Biochemist: How does a nanobody hold a surface where greasy side chains sit among charged groups and exposed loop backbone? That is the problem posed by this RNA-binding protein, possibly a single domain of it, from unclassified Candidatus Omnitrophota.

The target is: MLDGILRNLGGGKVSQAGILGAVWAKAIGEAGAKHAKPMDIREGVLIVHVDSSSWLHKLTMEKMKILAQIKNELGESQVKDIKLRIGER

The starting nanobody is: QLQLVESGGGLVQAGGSLRLSCTASGSAGNMGWFRQGPGKEREFVAVILSLSGGTYYVDSVKGRFTISRDNAKNTLYLQMNSLKSEDTAVYYCAASISPGEPLSYWGKGTRVTVSS

Folding the sequences together gives this model.
């Protein structure tokens, strides 16, 4: 519990954001990464903003595959789910 | 308790190369490199993830930097080629103890200065 908070206050938050971004981009491809960007992670839920309903639909259909790829890289304890929303970058 | 000590930083002309090293005091899970340029926030550079063995890089260094590790020596490397002035930064080694955990241990950094 405290270890998670300390990671968020120091280098843990920086390492999580950058690594998540790179793993995300590889999982969905460079084209998709321009349209869908990870914004935050809260209690294992990766919050992603998508810039169009067509990309939202496409990624929703692929959500379980994408999540499995992320878990294979980062471990199941770091990311449990993905929440996709229409939103700005 | 994991201690990380970076070395290999220095002054180099643009287009040149450097190899950074980071020795860990024991076995580490994930390991990576981060950097902080003047007046900037610390940013991700590269990581080796233990679960898959996969390597990942920030876009600005792809094709120029190569991350690698030698588990027998508990040592992480960053080979930096075709260096640019924007690569000037303090470079930090980071690690986790276990696979699947966030990087939570940090070295004190090694300075890289790239001159035009």

Structural biologist: Every structure and binding outcome here is computed rather than measured. Numbering runs sequentially along each chain, with no antibody scheme, and all changes are in the binder.

Biochemist: Binder Leu49 rests against target Glu73 and Leu74, while Leu51 skims that stretch. Would a variant with p.Leu49Arg and p.Leu51Lys lose grip?

Structural biologist: Yes, its predicted grip loosens greatly, and no reliable binding arrangement emerges. Positive charges might seem to suit Glu73, but they probably sacrifice nonpolar packing.

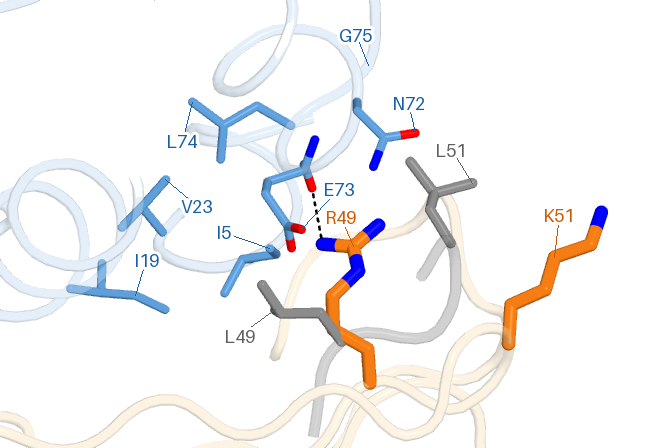
The p.Leu49Arg and p.Leu51Lys changes, with old side chains gray, new ones orange and target residues, including Glu73 and Leu74, blue. Each close-up shows one of several predicted models, with close polar atoms joined by dashes; a bond that most other predictions lack is treated as absent in the text.

Biochemist: Binder Leu51 grazes target Lys71 through Gly75, and binder Glu101 grazes target Gln78. Following p.Leu51Phe and p.Glu101Asp, how does binding compare with the running best?

Structural biologist: It is predicted to be worse. The binder cannot be placed confidently, and such faint original contacts don't explain why.

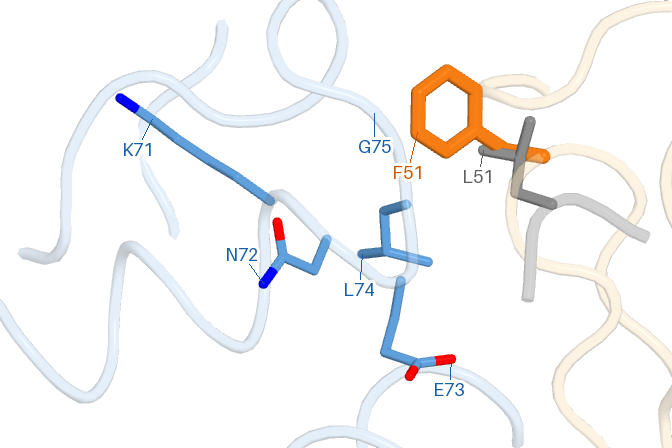
The p.Leu51Phe change beside target Lys71 through Gly75.

Biochemist: Binder Val47 touches target Ile19. Binder Tyr56 lies against target Ala22, Val23 and Lys26, and both touches and hydrogen-bonds to Glu73. With p.Val47Tyr and p.Tyr56Glu, is binding stronger or weaker?

Structural biologist: Much weaker in the prediction, with no dependable pose. Glutamate removes a broad ring and may repel target Glu73, while tyrosine may crowd Ile19. Either could be responsible.

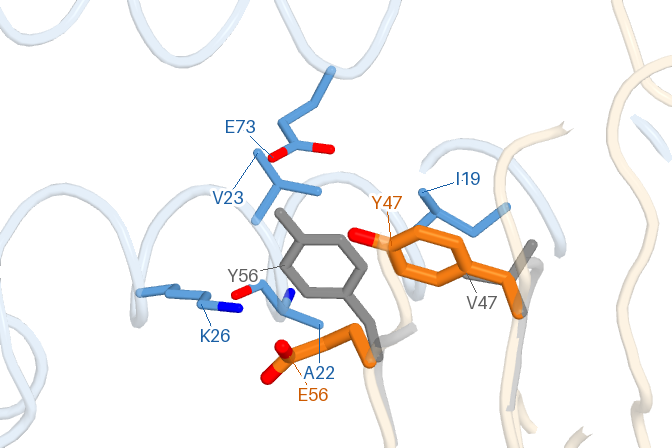
The p.Tyr56Glu and p.Val47Tyr changes laid onto the earlier pose, with target Ile19, Ala22, Val23, Lys26 and Glu73.

Biochemist: Binder Ser52 hydrogen-bonds to target Glu73. Binder Leu103 touches target Ser15 and Ile19, its backbone bonding to Ser15. Would p.Ser52Thr with p.Leu103Tyr lose grip?

Structural biologist: Yes, the modelled grip loosens, and the placement is uncertain. Threonine's methyl might disturb the hydrogen bond, or tyrosine's hydroxyl might suit the nonpolar contact poorly.

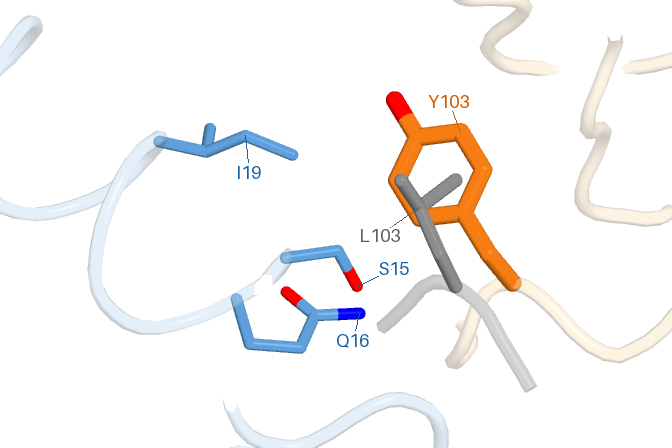
The p.Leu103Tyr change near target Ser15, Gln16 and Ile19.

Biochemist: Take p.Val47Phe and p.Ser104Val. The original valine meets target Ile19, and the serine has no lasting partner. Stronger or weaker?

Structural biologist: Weaker, as computed, without a trustworthy pose. Both aromatic replacements at binder position 47 accompany losses, which suggests limited room, though neither comes alone.

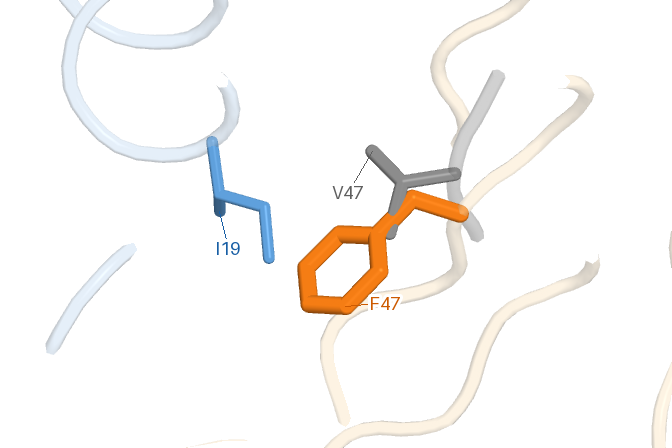
The p.Val47Phe change beside target Ile19.

Biochemist: Binder Gly100 makes a backbone hydrogen bond to target Gln78, and binder Leu103 meets target Ser15 and Ile19. Would p.Gly100Asp with p.Leu103Phe lose grip?

Structural biologist: No, its predicted grip tightens, making it the running best. Asp100 touches target Gly75 and makes a backbone bond to Ser77. Phe103 lies against target Gln16 and Ile19, with a backbone bond to Gln16, and binder Leu51 now reaches target Asn72. A closer fit to the target's loops may explain the gain, but neither change can take sole credit.

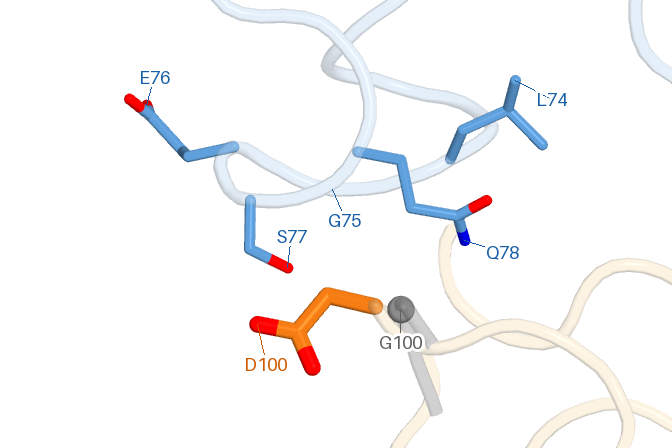
The p.Gly100Asp change beside target Leu74 through Gln78.

Biochemist: Binder Pro99 brushes target Leu74, and the new Phe103 covers target Gln16 and Ile19. Would p.Pro99Tyr with p.Phe103Ser loosen the hold?

Structural biologist: Yes, the expected loss is large, and no pose is convincing. Serine probably leaves Ile19 uncovered, and removing proline may also slacken the binder's loop.

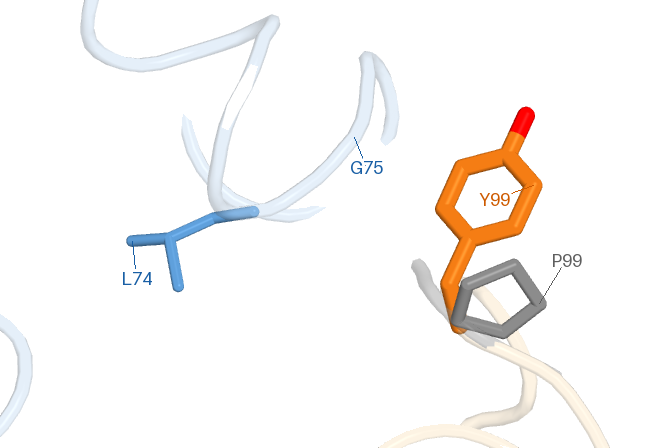
The p.Pro99Tyr change laid onto the earlier pose, near target Leu74 and Gly75.

Biochemist: Consider p.Leu49Ile, p.Leu51Ile, p.Gly54Leu and p.Asp100Gly. Leu49 meets target Glu73 and Leu74, Leu51 meets target Asn72, Gly54 grazes target Glu73, and Asp100 engages target Gly75 and Ser77. How does this compare with the running best?

Structural biologist: It binds worse in the model, and the pose shifts. Ile49 moves to target Ile19 and Ala22, Ile51 to target Glu73, and Leu54 to target Ala22 and Lys26, while Gly100 scarcely makes contact. Some contacts form elsewhere, but binder Phe44 and Val47 lose target Ile19, and binder Tyr56 loses target Val23. The new packing apparently fails to repay the old.

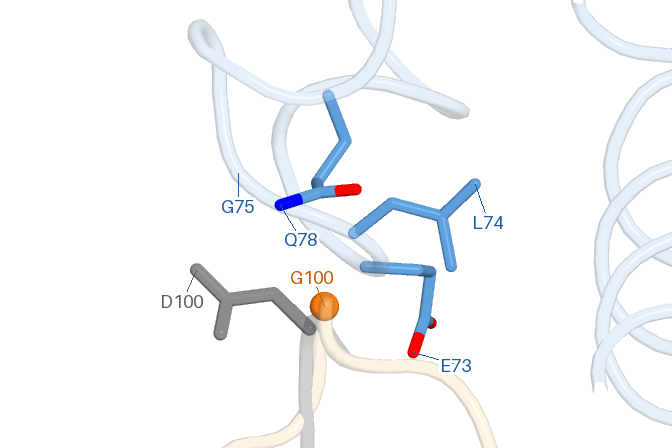
The p.Asp100Gly change, with the old binder laid onto the new pose, near target Glu73, Leu74, Gly75 and Gln78.

Biochemist: Binder Tyr56 spans target Ala22, Val23, Lys26 and Glu73, while binder Asp100 meets target Gly75 and Ser77. With p.Tyr56Arg and p.Asp100Ser, stronger or weaker?

Structural biologist: Far weaker, by prediction, with no reliable placement. Arginine could pair with Glu73, but it likely packs less well than the ring and brings positive charge near Lys26. The serine may contribute too.

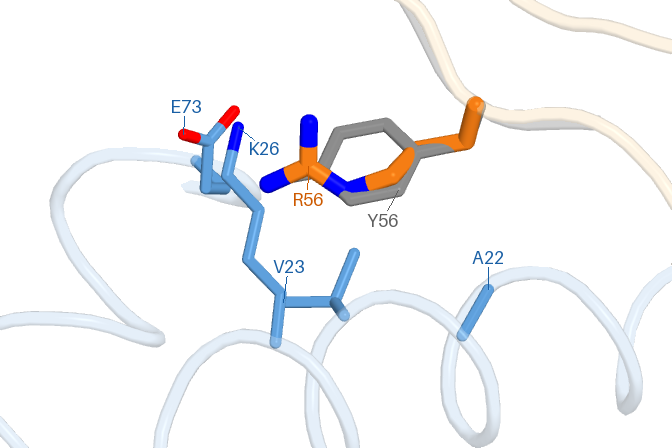
The p.Tyr56Arg change laid onto the earlier pose, with target Ala22, Val23, Lys26 and Glu73.

Biochemist: Binder Glu101 hardly reaches target Gln78. Binder Phe103 touches target Gln16 and Ile19, with its backbone bond to Gln16. Would p.Glu101Arg with p.Phe103Leu lose grip?

Structural biologist: No, the computed grip stays about the same, so the running best stands. Arg101 remains peripheral, and Leu103 keeps target Ile19 but loses Gln16. Leucine seems adequate for that nonpolar contact, although the two changes could offset each other.

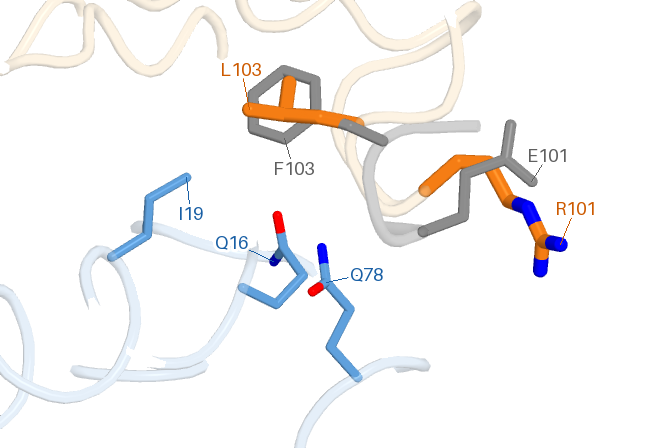
The p.Phe103Leu and p.Glu101Arg changes with target Gln16, Ile19 and Gln78.

Biochemist: Binder Asn30 and Ser50 have no steady partners, while Gly54 and Glu101 brush target Glu73 and Gln78, respectively. Following p.Asn30Ser, p.Ser50Gly, p.Gly54Ser and p.Glu101Arg, how does binding compare?

Structural biologist: It is predicted to be better, and all four carry forward. Ser54 hydrogen-bonds to target Glu73, and binder Asp100 gains a backbone bond to target Gln78. Ser30 and Gly50 make no lasting contact, and Arg101 only skims target Ser77 and Gln78. Another hydroxyl donating to the Glu73 carboxylate is a plausible reason, though it isn't isolated.

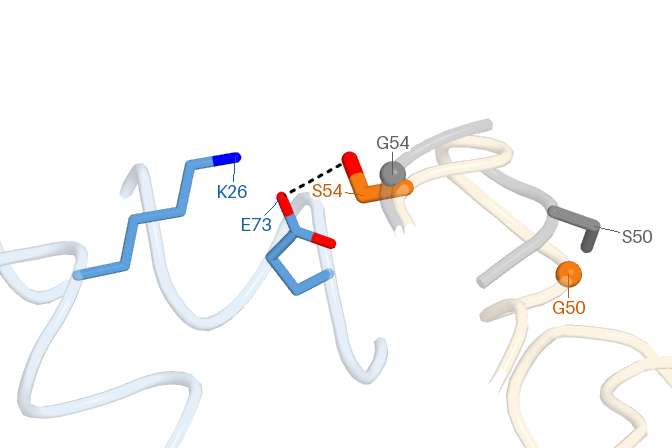
The p.Gly54Ser and p.Ser50Gly changes with target Lys26 and Glu73.

Biochemist: What about p.Tyr56Arg with p.Phe103Asn? The tyrosine meets target Ala22, Val23, Lys26 and Glu73, and the phenylalanine meets Ile19. Stronger or weaker?

Structural biologist: Much weaker, as modelled, and the pose is unresolved. Replacing both rings with polar groups probably strips away packing along the target helix.

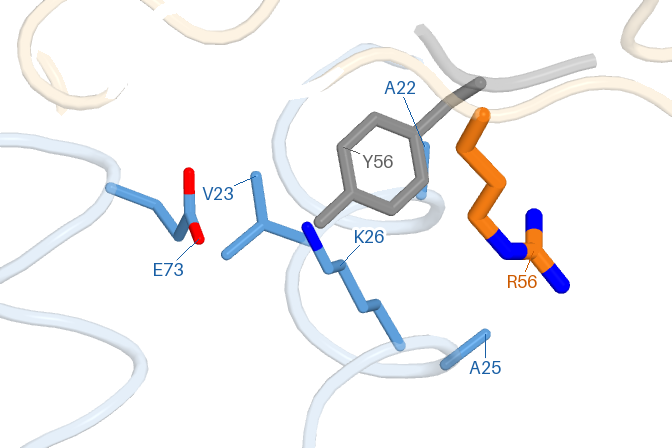
The p.Tyr56Arg change among target Ala22, Val23, Lys26 and Glu73.

Biochemist: Binder Leu49 sits against target Glu73 and Leu74, and binder Pro102 against target Gln78. Would p.Leu49Phe with p.Pro102Arg lose grip?

Structural biologist: Yes, its predicted grip loosens sharply. Phe49 adds target Val23, but Arg102 scarcely reaches target Gln78. Binder Thr55 and Arg101 gain hydrogen bonds involving backbone, to target Lys26 and Asn72 respectively, while binder Val47 loses target Ile19 and binder Leu51 loses target Asn72. The ring may displace neighbouring packing, or the loop may need proline's rigidity.

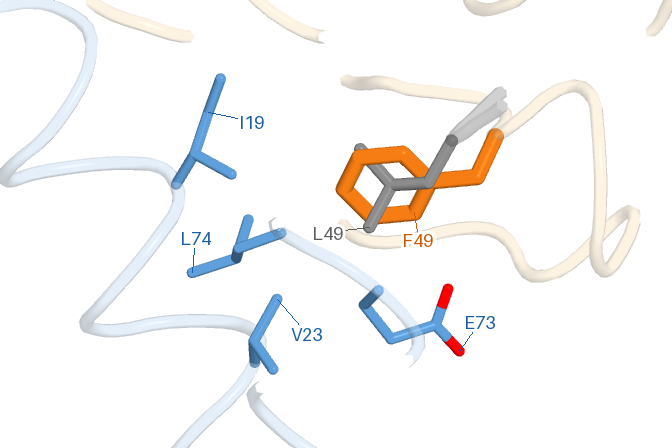
The p.Leu49Phe change among target Ile19, Val23, Glu73 and Leu74.

Biochemist: Binder Leu49 has those same partners, and Asp100 has its backbone bond to target Gln78. Following p.Leu49Val and p.Asp100Gln, how does the variant compare with the running best?

Structural biologist: It is expected to bind far worse, and its placement is uncertain. Valine may be too short to reach target Leu74, though losing the aspartate could also matter.

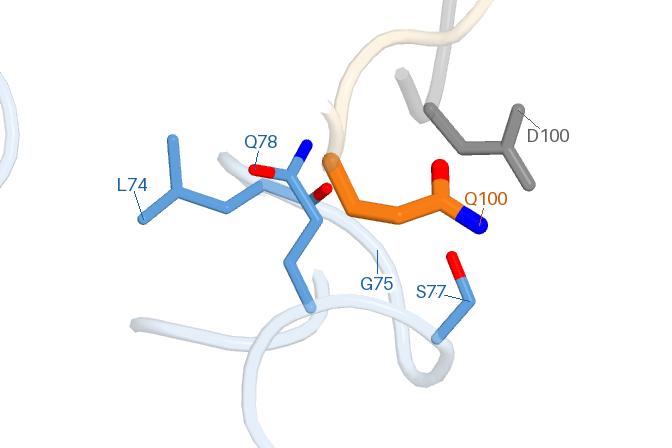
The p.Asp100Gln change laid onto the earlier pose, with target Leu74, Gly75, Ser77 and Gln78.

Biochemist: With p.Leu49Lys and p.Leu51Tyr, the leucine against target Glu73 and Leu74 changes along with the one against Asn72. Stronger or weaker?

Structural biologist: Far weaker in the computation, with no credible pose. As with arginine, a charge at binder position 49 seems a poor substitute for compact nonpolar packing, but both variants also alter position 51.

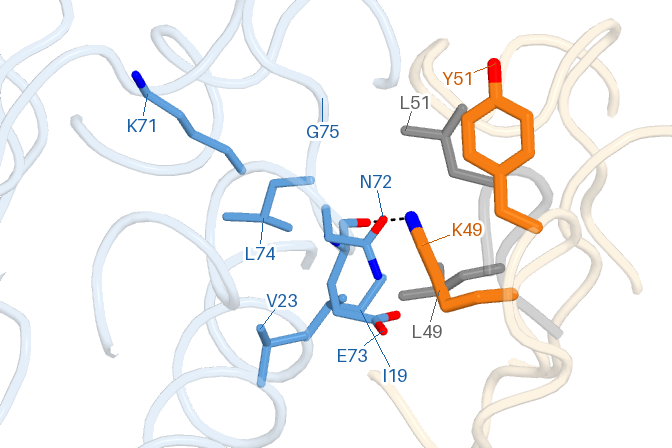
The p.Leu49Lys and p.Leu51Tyr changes near target Ile19, Val23 and Lys71 through Gly75.

Biochemist: Binder Ser98 has no consistent contact, and Phe103 rests on target Ile19. Would p.Ser98Leu with p.Phe103Leu lose grip?

Structural biologist: No, the modelled grip tightens, and this becomes the running best. Leu103 keeps target Ile19 and makes a backbone bond to Gln16, while Leu98 has no steady partner. Binder Phe44 loses target Ala22, and binder Leu51 loses target Asn72, so contacts alone hardly explain the gain. Since the earlier variant restoring Leu103 comes out level, Leu98 might help shape the loop, but the backgrounds differ.

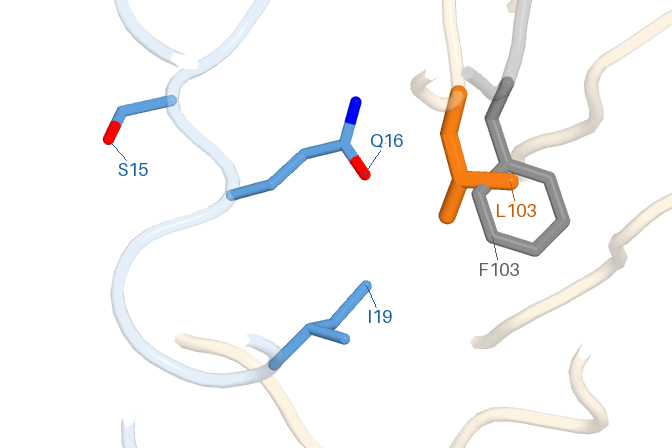
The p.Phe103Leu change beside target Ser15, Gln16 and Ile19.

Biochemist: Binder Leu51 now skims target Lys71 through Gly75, and binder Asp100 makes backbone bonds to target Ser77 and Gln78. Following p.Leu51Ile and p.Asp100Ser, how does binding compare?

Structural biologist: It is predicted to be worse. Ile51 touches target Leu74, but Ser100 keeps only the bond to target Gln78. Aspartate may position the backbone better, which would fit the losses in every variant that replaces it.

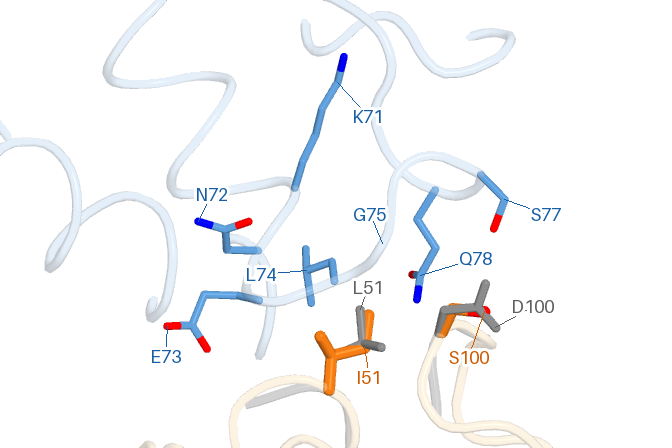
The p.Asp100Ser and p.Leu51Ile changes with target Lys71 through Gly75, Ser77 and Gln78.

Biochemist: Binder Pro102 meets target Gln78, and binder Leu103 covers target Ile19 and bonds through backbone to Gln16. With p.Pro102Trp and p.Leu103Gln, stronger or weaker?

Structural biologist: Weaker, by prediction. Trp102 reaches target Gln16, Ile19, Leu74 and Gln78, hydrogen-bonding to Gln78. However, Gln103 only brushes target Ser15 and Ile19, and binder Asp100 loses its bond to target Ser77. The broad new contact apparently cannot replace the leucine's packing and the backbone bonds.

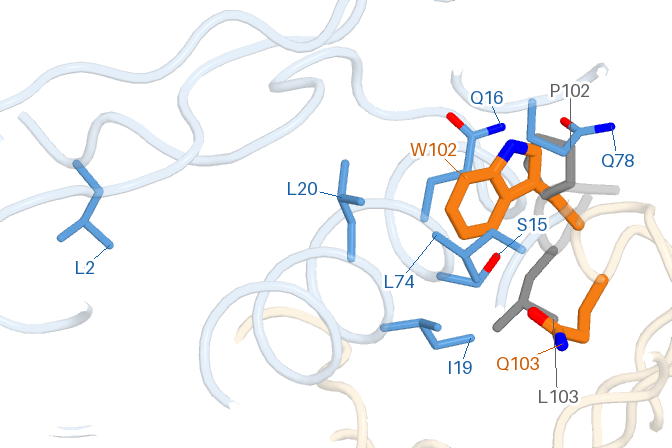
The p.Pro102Trp and p.Leu103Gln changes with target Ser15, Gln16, Ile19, Leu74 and Gln78.

Biochemist: Which design is best overall?

Structural biologist: The one carrying p.Asn30Ser, p.Ser50Gly, p.Gly54Ser, p.Ser98Leu, p.Gly100Asp and p.Glu101Arg, with position 103 back at leucine. It is predicted to bind far better than the start, through a confidently modelled interface.

Its sequence is: QLQLVESGGGLVQAGGSLRLSCTASGSAGSMGWFRQGPGKEREFVAVILGLSGSTYYVDSVKGRFTISRDNAKNTLYLQMNSLKSEDTAVYYCAASILPDRPLSYWGKGTRVTVSS

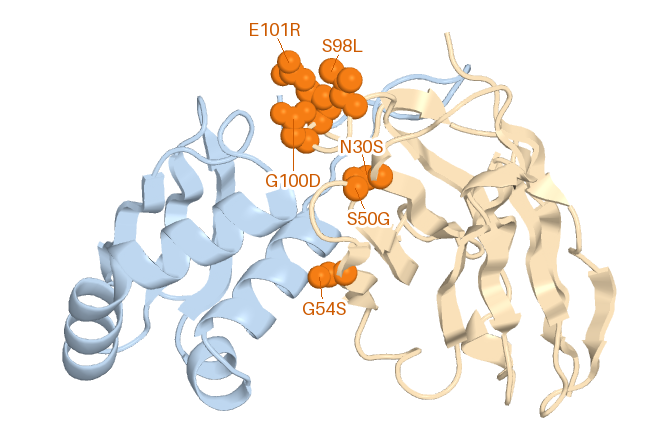
The whole final complex, with the target pale blue, the binder pale orange and side chains that differ from the start as orange spheres.

Biochemist: So what does this target want from a binder?

Structural biologist: The predictions favor nonpolar cover for target Ile19, supplied by binder Phe34, Phe44, Val47 and Leu103, with phenylalanine also acceptable at 103. They favor binder Leu49 against target Glu73 and Leu74, and binder Tyr56 bridging the two helices. Target Glu73 takes neutral hydroxyl donors, from binder Ser52, Ser54 and Tyr56. Along the target loop at Ser77 and Gln78, binder Asp100 provides backbone bonds and Pro102 provides packing.

Because the changes come in groups, the cautions about single positions are inferences. The predictions favor avoiding charge or altered shape at binder position 49, aromatic bulk at 47, charged replacements at 56, large residues at 102 and polar side chains at 103, even where the variant gains contacts elsewhere.